Target, a bacterial PIN domain-containing protein: MAWAIDTCVLIDVLDDDPDHGRNSAALLSRKLKAGLVICPVTYIELAPAFNGSAALEEEFLAGLGVDWRQPWTWQDTAAAHRAWEAHIARCRARRALKRPIADVLIGAFARRFDGLVTRNASDFRQIFPSLPMTEPGRS

Starting design, a 69-residue minibinder: QKKKILKGMILFWTSFIEWAKENEDDDDDDDEFDEEFVERALKRAEKRFEEKYGDDEEAREFLERMRRR

Predicted complex (target, then binder):
Amino acid sequence: MAWAIDTCVLIDVLDDDPDHGRNSAALLSRKLKAGLVICPVTYIELAPAFNGSAALEEEFLAGLGVDWRQPWTWQDTAAAHRAWEAHIARCRARRALKRPIADVLIGAFARRFDGLVTRNASDFRQIFPSLPMTEPGRS
Amino acid sequence: QKKKILKGMILFWTSFIEWAKENEDDDDDDDEFDEEFVERALKRAEKRFEEKYGDDEEAREFLERMRRR
């Protein structure tokens, strides 16, 4: 089907991050045959890395074979709505800090695909325990 | 900005080629990705990068690092 990509993994490749760039590029390349997509939220989060230039951002995404045009759906909203409430309730019960709502939106989107590529799988697993996830550098 | 984009493309396609070489005997479908297409994509990105940034010492070091992989 395809794998959704979290923002941090794309930034690792774009910046040739000394700690993560190689491993993130390797993981994305292994998923290329299955397909690579991003959530509209991820598209938005990438904007500062390209100084707001949609043309440069889209050139990068196209160069890696990433599909950025997958629509947000009402099904995604409903899934995010349920996940957000459950997450907040859990944080209150445990006196834990809540994750940014962007994580909830990205995770909700990703569950319509094969899974999520992220360096923060533990954060996403708290919110979406059944979501398949892959992290760079797992050997 | 173009420098970062081209570097990212080179890193990505180099990684794809390394993965494909490690998995040569897993190819059950020979019409989805061919090695020549991927190599052309990498060479195109490298050519663009070298043409624009070839005088930059950091850029030359990056290309050397990628070519050793």
């Amino acid at each position: 089907m395809a794998w959704a990509i979290d923002t941090c993994v794309l930034i690792d490749v774009l910046d040739d991050d000394p700690d993560h760039g190689r491993n993130s590029a390797a993981l994305l390349s292994r998923k290329l045959k299955a397909g690579l997509v991003i959530c509209p939220v991820t598209y938005i989060e990438l904007a500062p890395a390209f100084n707001g230039s949609a043309a440069l951002e889209e050139e990068f995404l196209a160069g890696l074979g990433v599909d950025w045009r997958q629509p947000w759906t009402w099904q995604d909203t409903a899934a995010a709505h349920r996940a957000w409430e459950a997450h907040i309730a859990r944080c209150r019960a445990r006196r834990a800090l809540k994750r940014p709502i962007a994580d909830v939106l990205i995770g909700a989107f990703a569950r319509r695909f094969d899974g999520l590529v992220t360096r923060n799988a533990s954060d996403f697993r708290q919110i979406f325990p059944s979501l398949p996830m892959t992290e760079p550098g797992r050997s | 900005q173009k420098k970062k984009i081209l570097k990212g493309m080179i890193l990505f396609w180099t990684s794809f080629i390394e993965w494909a070489k490690e998995n040569e005997d897993d190819d059950d479908d020979d019409d989805e990705f061919d090695e020549e297409f991927v190599e052309r994509a990498l060479k195109r990105a490298e050519k663009r990068f070298e043409e624009k940034y070839g005088d930059d010492e950091e850029a030359r070091e990056f290309l050397e690092r990628m070519r050793r992989r």

The site lay mostly on target helices. It mixed hydrophobic residues (V13, L14, L28, L32, L36, F50, L56, F60, L64) and small ones (A25, A26, S29, A62, G63) with charged side chains such as D15, R22, R30, K33 and E59. The starting design could not be placed on the target with confidence. All structures and outcomes here are computed predictions, unverified by experiment. Each variant was built on and compared with the incumbent, the best design up to that point.

I5->T + F33->E changed the binder's first helix and a loop, where neither residue had reliable contacts. The prediction: a worse binder. The complex remained uncertain, so contacts could not explain the decline, and both mutations were dropped.

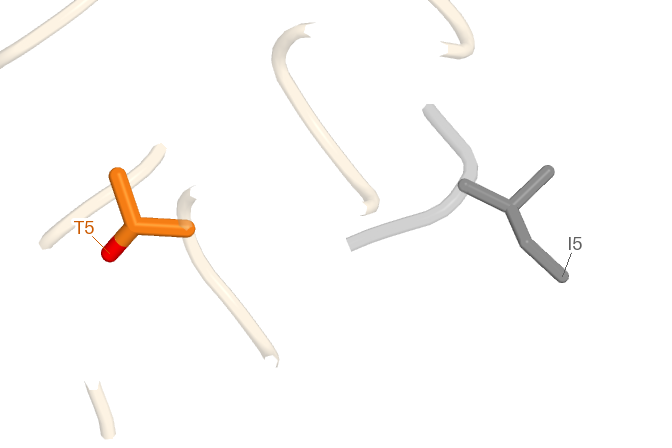
I5->T, with no target residue near enough to draw; close-ups show old side chains in gray, new ones in orange and target residues in blue. The close-ups each come from a single predicted structure, whose polar contacts are dashed; the text counts only contacts that most of the models share.

D28->L replaced a loop aspartate with no assignable partner. In this variant, the modelled interaction with the target was strengthened, and it became the incumbent. L28 only grazed target K33, too little to explain the gain. Removing a charge from a very acidic loop may have helped indirectly.

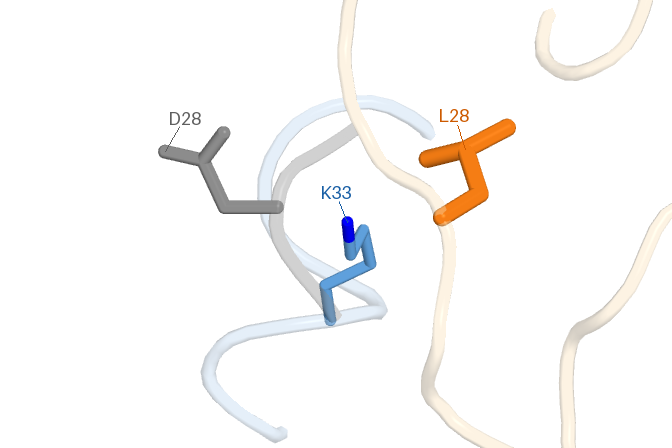
D28->L beside target K33, with the old binder overlaid on the new pose.

F49->I altered a second-helix residue that had no lasting contact with the target. The predicted affinity far exceeded the incumbent's, and the mutation was kept. I49 also stayed off the target, but the interface shifted. Binder D34 formed a salt bridge with target K33, and binder F37 replaced F33 against target L32, while binder M9 and R48 let go of target E59. The smaller, branched side chain may have changed how the binder's helices sat together.

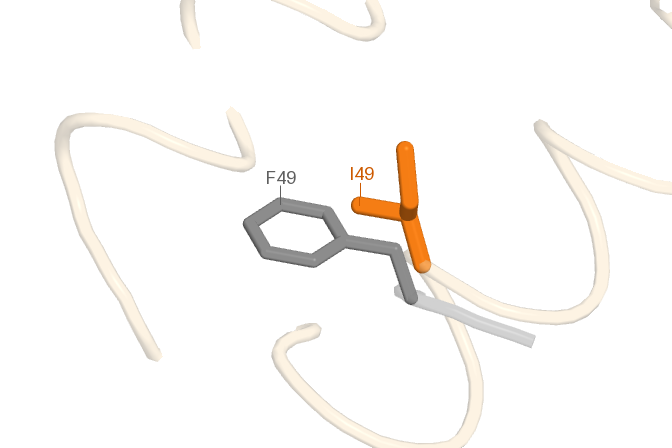
F49->I, with no target residue close enough to show.

R48->W swapped a second-helix arginine that rested against target A62. The computed result: essentially no change in binding, so R48 stayed. The tryptophan covered target E59, A62 and G63 and hydrogen-bonded to the E59 backbone. Binder K2 also reached target L56, and binder K52 and Y53 met target E59. These added contacts brought no clear advantage.

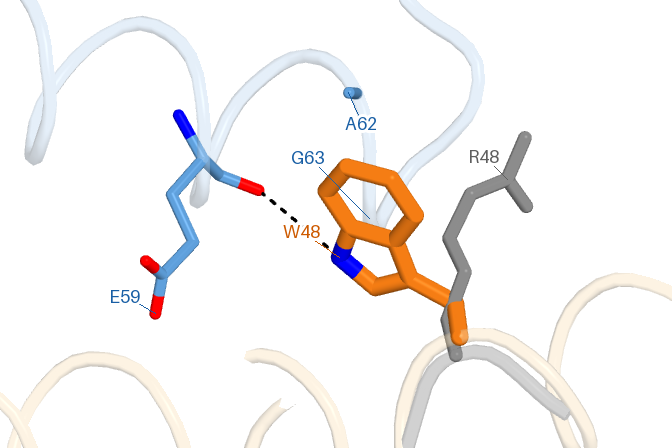
R48->W with target E59, A62 and G63.

S15->G removed a first-helix side chain that lay against target A25 and A26. The predicted interaction was preserved, and the incumbent stood. G15 only brushed target S29, the backbone of binder F16 hydrogen-bonded to that serine, and binder L11 left target V13. The side chain of binder S15 seemed to contribute little.

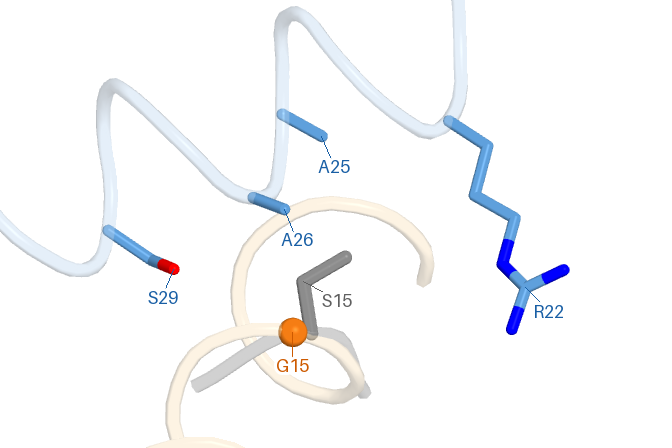
S15->G with target R22, A25, A26 and S29.

F37->Y added a hydroxyl to a second-helix ring that touched target L32 and K33. The expected affinity roughly equalled the incumbent's, and F37 was retained. Y37 lay against target K33 and hydrogen-bonded to its backbone but lost L32, while binder D34 stopped packing against K33. The polar gain may have offset the lost packing.

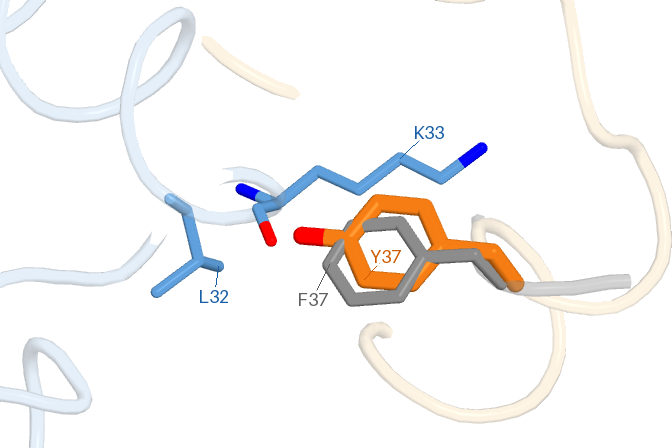
F37->Y with target L32 and K33.

D31->P + R48->F changed a loop aspartate without a stable target partner and the arginine beside target A62. The prediction: a better binder, and both mutations were carried forward. P31 made no persistent contact, F48 spread over target E59, A62 and G63, and binder K2 gained target L56 and E59. A flat ring could suit the surface left open by alanine and glycine, and proline could stiffen the loop, but neither mutation was tested alone.

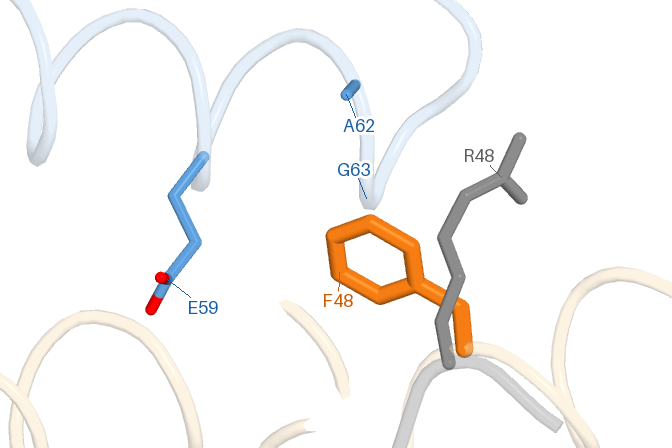
R48->F with target E59, A62 and G63.

Q1->M + M9->I replaced the N-terminal glutamine, which touched target L56 and hydrogen-bonded to the backbone of target A49, and a first-helix methionine against target G63. The modelled interaction was preserved, and neither was adopted. M1 lay on target F50 and L56, while I9 still met G63. Hydrophobic contact may have made up for the missing hydrogen bond.

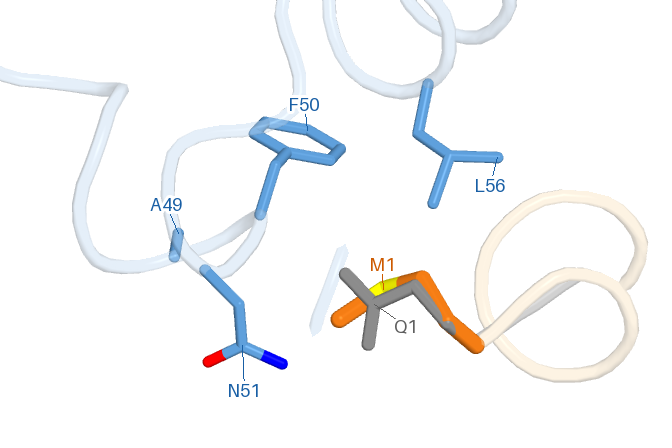
Q1->M with target A49, F50, N51 and L56.

Q1->T put a shorter residue in place of the same glutamine, next to target A49 and L56. The computed affinity about matched that of the incumbent, which stayed. Threonine likewise gave up the hydrogen bond and touched target F50 and L56, suggesting a tolerant terminus.

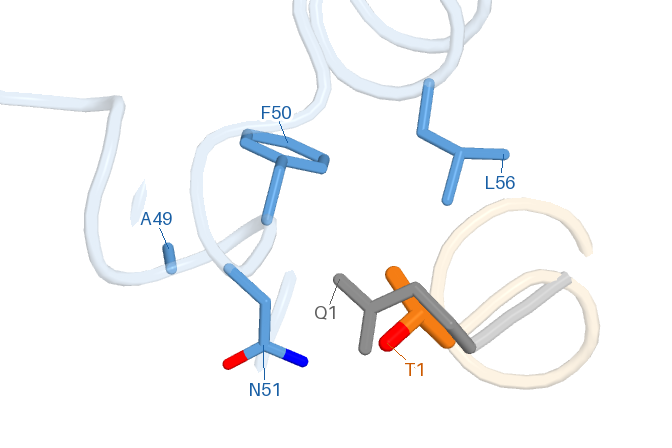
Q1->T with target A49, F50, N51 and L56.

F12->Y + F48->W enlarged two rings. F12, on the first helix, nestled among target L28, S29, L32, L36 and L64, and F48 covered target E59, A62 and G63. The modelled result: no real change in binding, and the pair was set aside. Y12 hydrogen-bonded to the backbone of target L64 but lost L32 and L36. W48 kept the phenylalanine's partners and bonded to the backbone of target E59. With binder K2, L11 and F16 also losing some packing and K52 gaining some, the changes may have cancelled out.

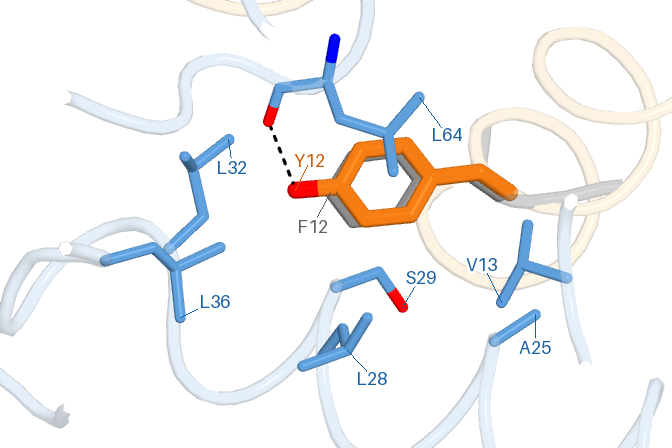
F12->Y with target residues including L28, S29, L32, L36 and L64.

E22->D + F48->M shortened a first-helix glutamate salt-bridged to target R30 and replaced the ring over target E59, A62 and G63. The predicted interaction was preserved, leaving the incumbent in place. D22 no longer held target R30, M48 retained only target G63, and binder K2 lost its packing on target E59. Neither the salt bridge nor the ring appeared essential.

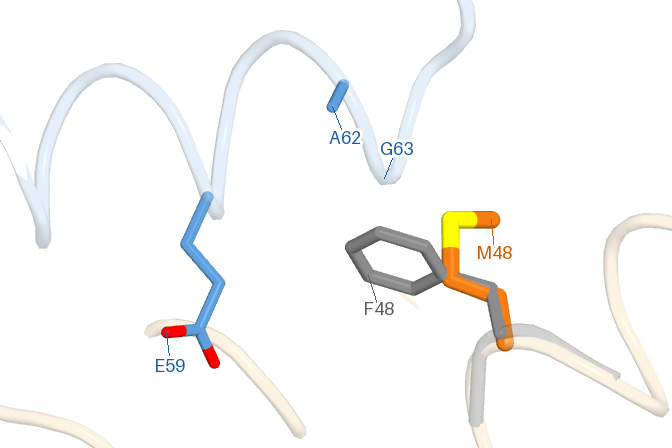
F48->M with target E59, A62 and G63.

F37->Y revisited the ring against target L32 and K33, now in a binder carrying P31 and F48. The expected affinity was about level with the incumbent's, and the mutation was not kept. Y37 held both partners this time and hydrogen-bonded to the K33 backbone. The backbone of binder E32 also bonded to target K33, while binder D34 lost its packing there. The hydroxyl again seemed to offer no net benefit.

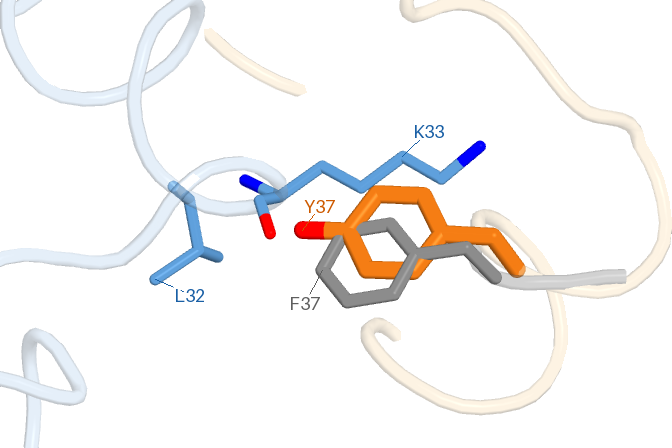
F37->Y beside target L32 and K33.

K2->R + S15->E changed a first-helix lysine that touched target L56 and salt-bridged to target E59, along with the serine against target A25 and A26. The prediction: little change in binding, so the incumbent remained. R2 had no lasting contact, whereas E15 kept the serine's partners and paired with target R22. One salt bridge may have replaced another, or neither mattered much.

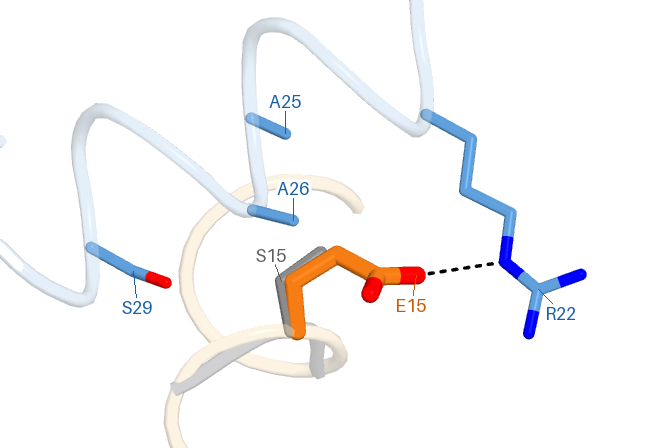
S15->E with target R22, A25, A26 and S29.

F12->D put an aspartate in place of the ring among target L28, S29, L32, L36 and L64. In this variant, the predicted interaction was greatly weakened, and the mutation was rejected. The binder could no longer be placed reliably. A short, charged side chain probably left the leucine patch uncovered and was costly to bury, whereas tyrosine had kept an aromatic ring there.

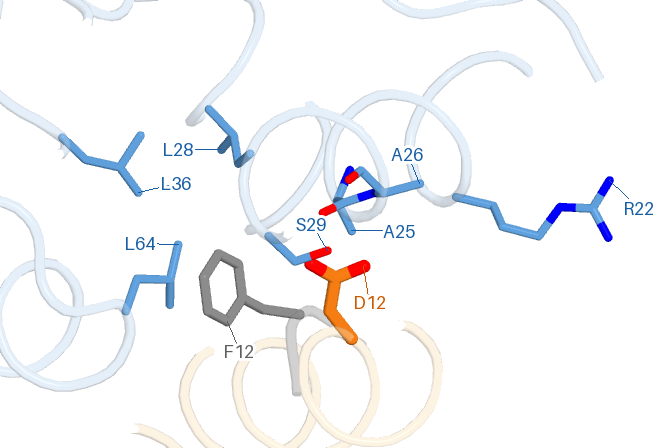
F12->D with target residues including L28, S29, L36 and L64.

F16->T replaced a first-helix ring lying on target S29 and L32. The computed affinity was close to the incumbent's, and F16 stayed. T16 hydrogen-bonded to target S29 through both side chain and backbone. Binder F12 and W19 also made new contacts with that serine, and binder W13 reached target L64, though contacts with target L36 and A26 were lost. Polar bonding and repacking plausibly compensated for the ring.

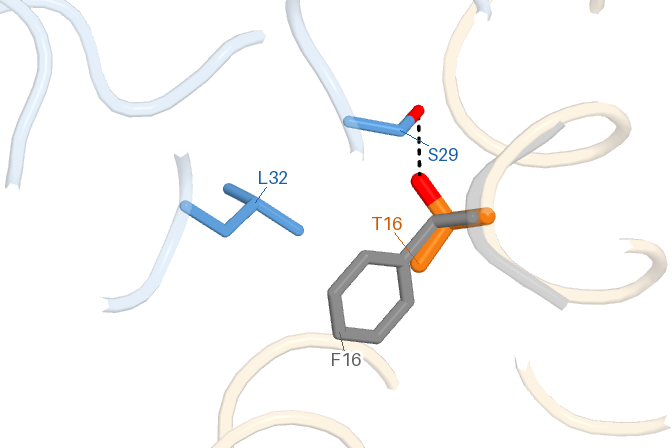
F16->T with target S29 and L32.

M9->L exchanged the methionine against target G63 for a branched side chain. The modelled result: no appreciable change in binding, and M9 was retained. L9 touched target G63 and L64. Together with the isoleucine variant, this suggested that similarly sized hydrophobic residues served equally well here.

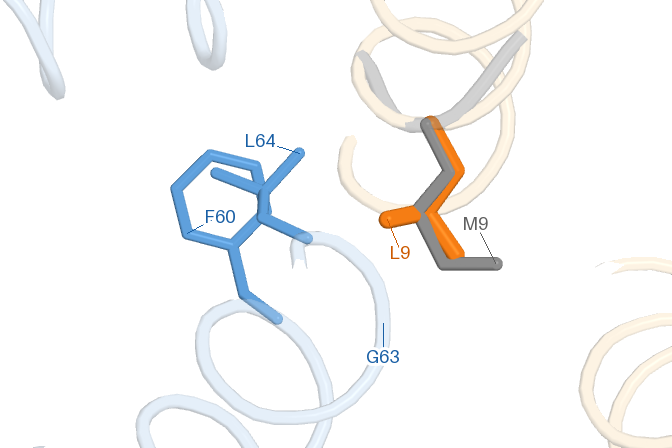
M9->L with target F60, G63 and L64.

The best design carried D28->L + D31->P + R48->F + F49->I. It had a confidently modelled interface and was predicted to bind far better than the start.

Final design: QKKKILKGMILFWTSFIEWAKENEDDDLDDPEFDEEFVERALKRAEKFIEEKYGDDEEAREFLERMRRR

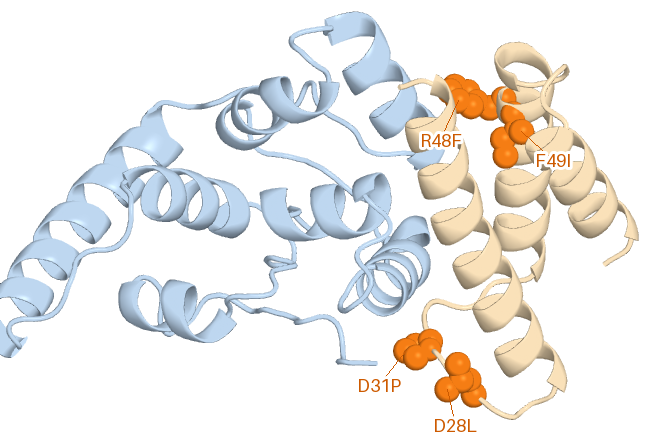
The whole final complex, with the target in pale blue, the binder in pale orange and side chains that differ from the start as orange spheres.

The predictions favored a binder helix laid along the target's hydrophobic surface, with an aromatic residue at binder position 12 among target L28, L32, L36 and L64. Binder I5 against target F50, L56 and F60, with binder L11 and W13, extended that face, and binder K4 paired with target D15, though none of these was tested alone. Binder position 9 accepted medium hydrophobic residues by target G63, and position 37 took phenylalanine or tyrosine by target K33. Away from the main contacts, the predictions favored leucine at binder position 28 and especially isoleucine at 49. Proline at 31 and phenylalanine at 48 were favored as a pair, with other large nonpolar residues apparently tolerated at 48.

Binder positions 1, 2, 15, 16 and 22 were permissive in the variants tried, and extra hydrogen bonds or salt bridges did not reliably improve predicted binding. The predictions argued against making binder positions 5 and 33 polar together and, most strongly, against aspartate at position 12.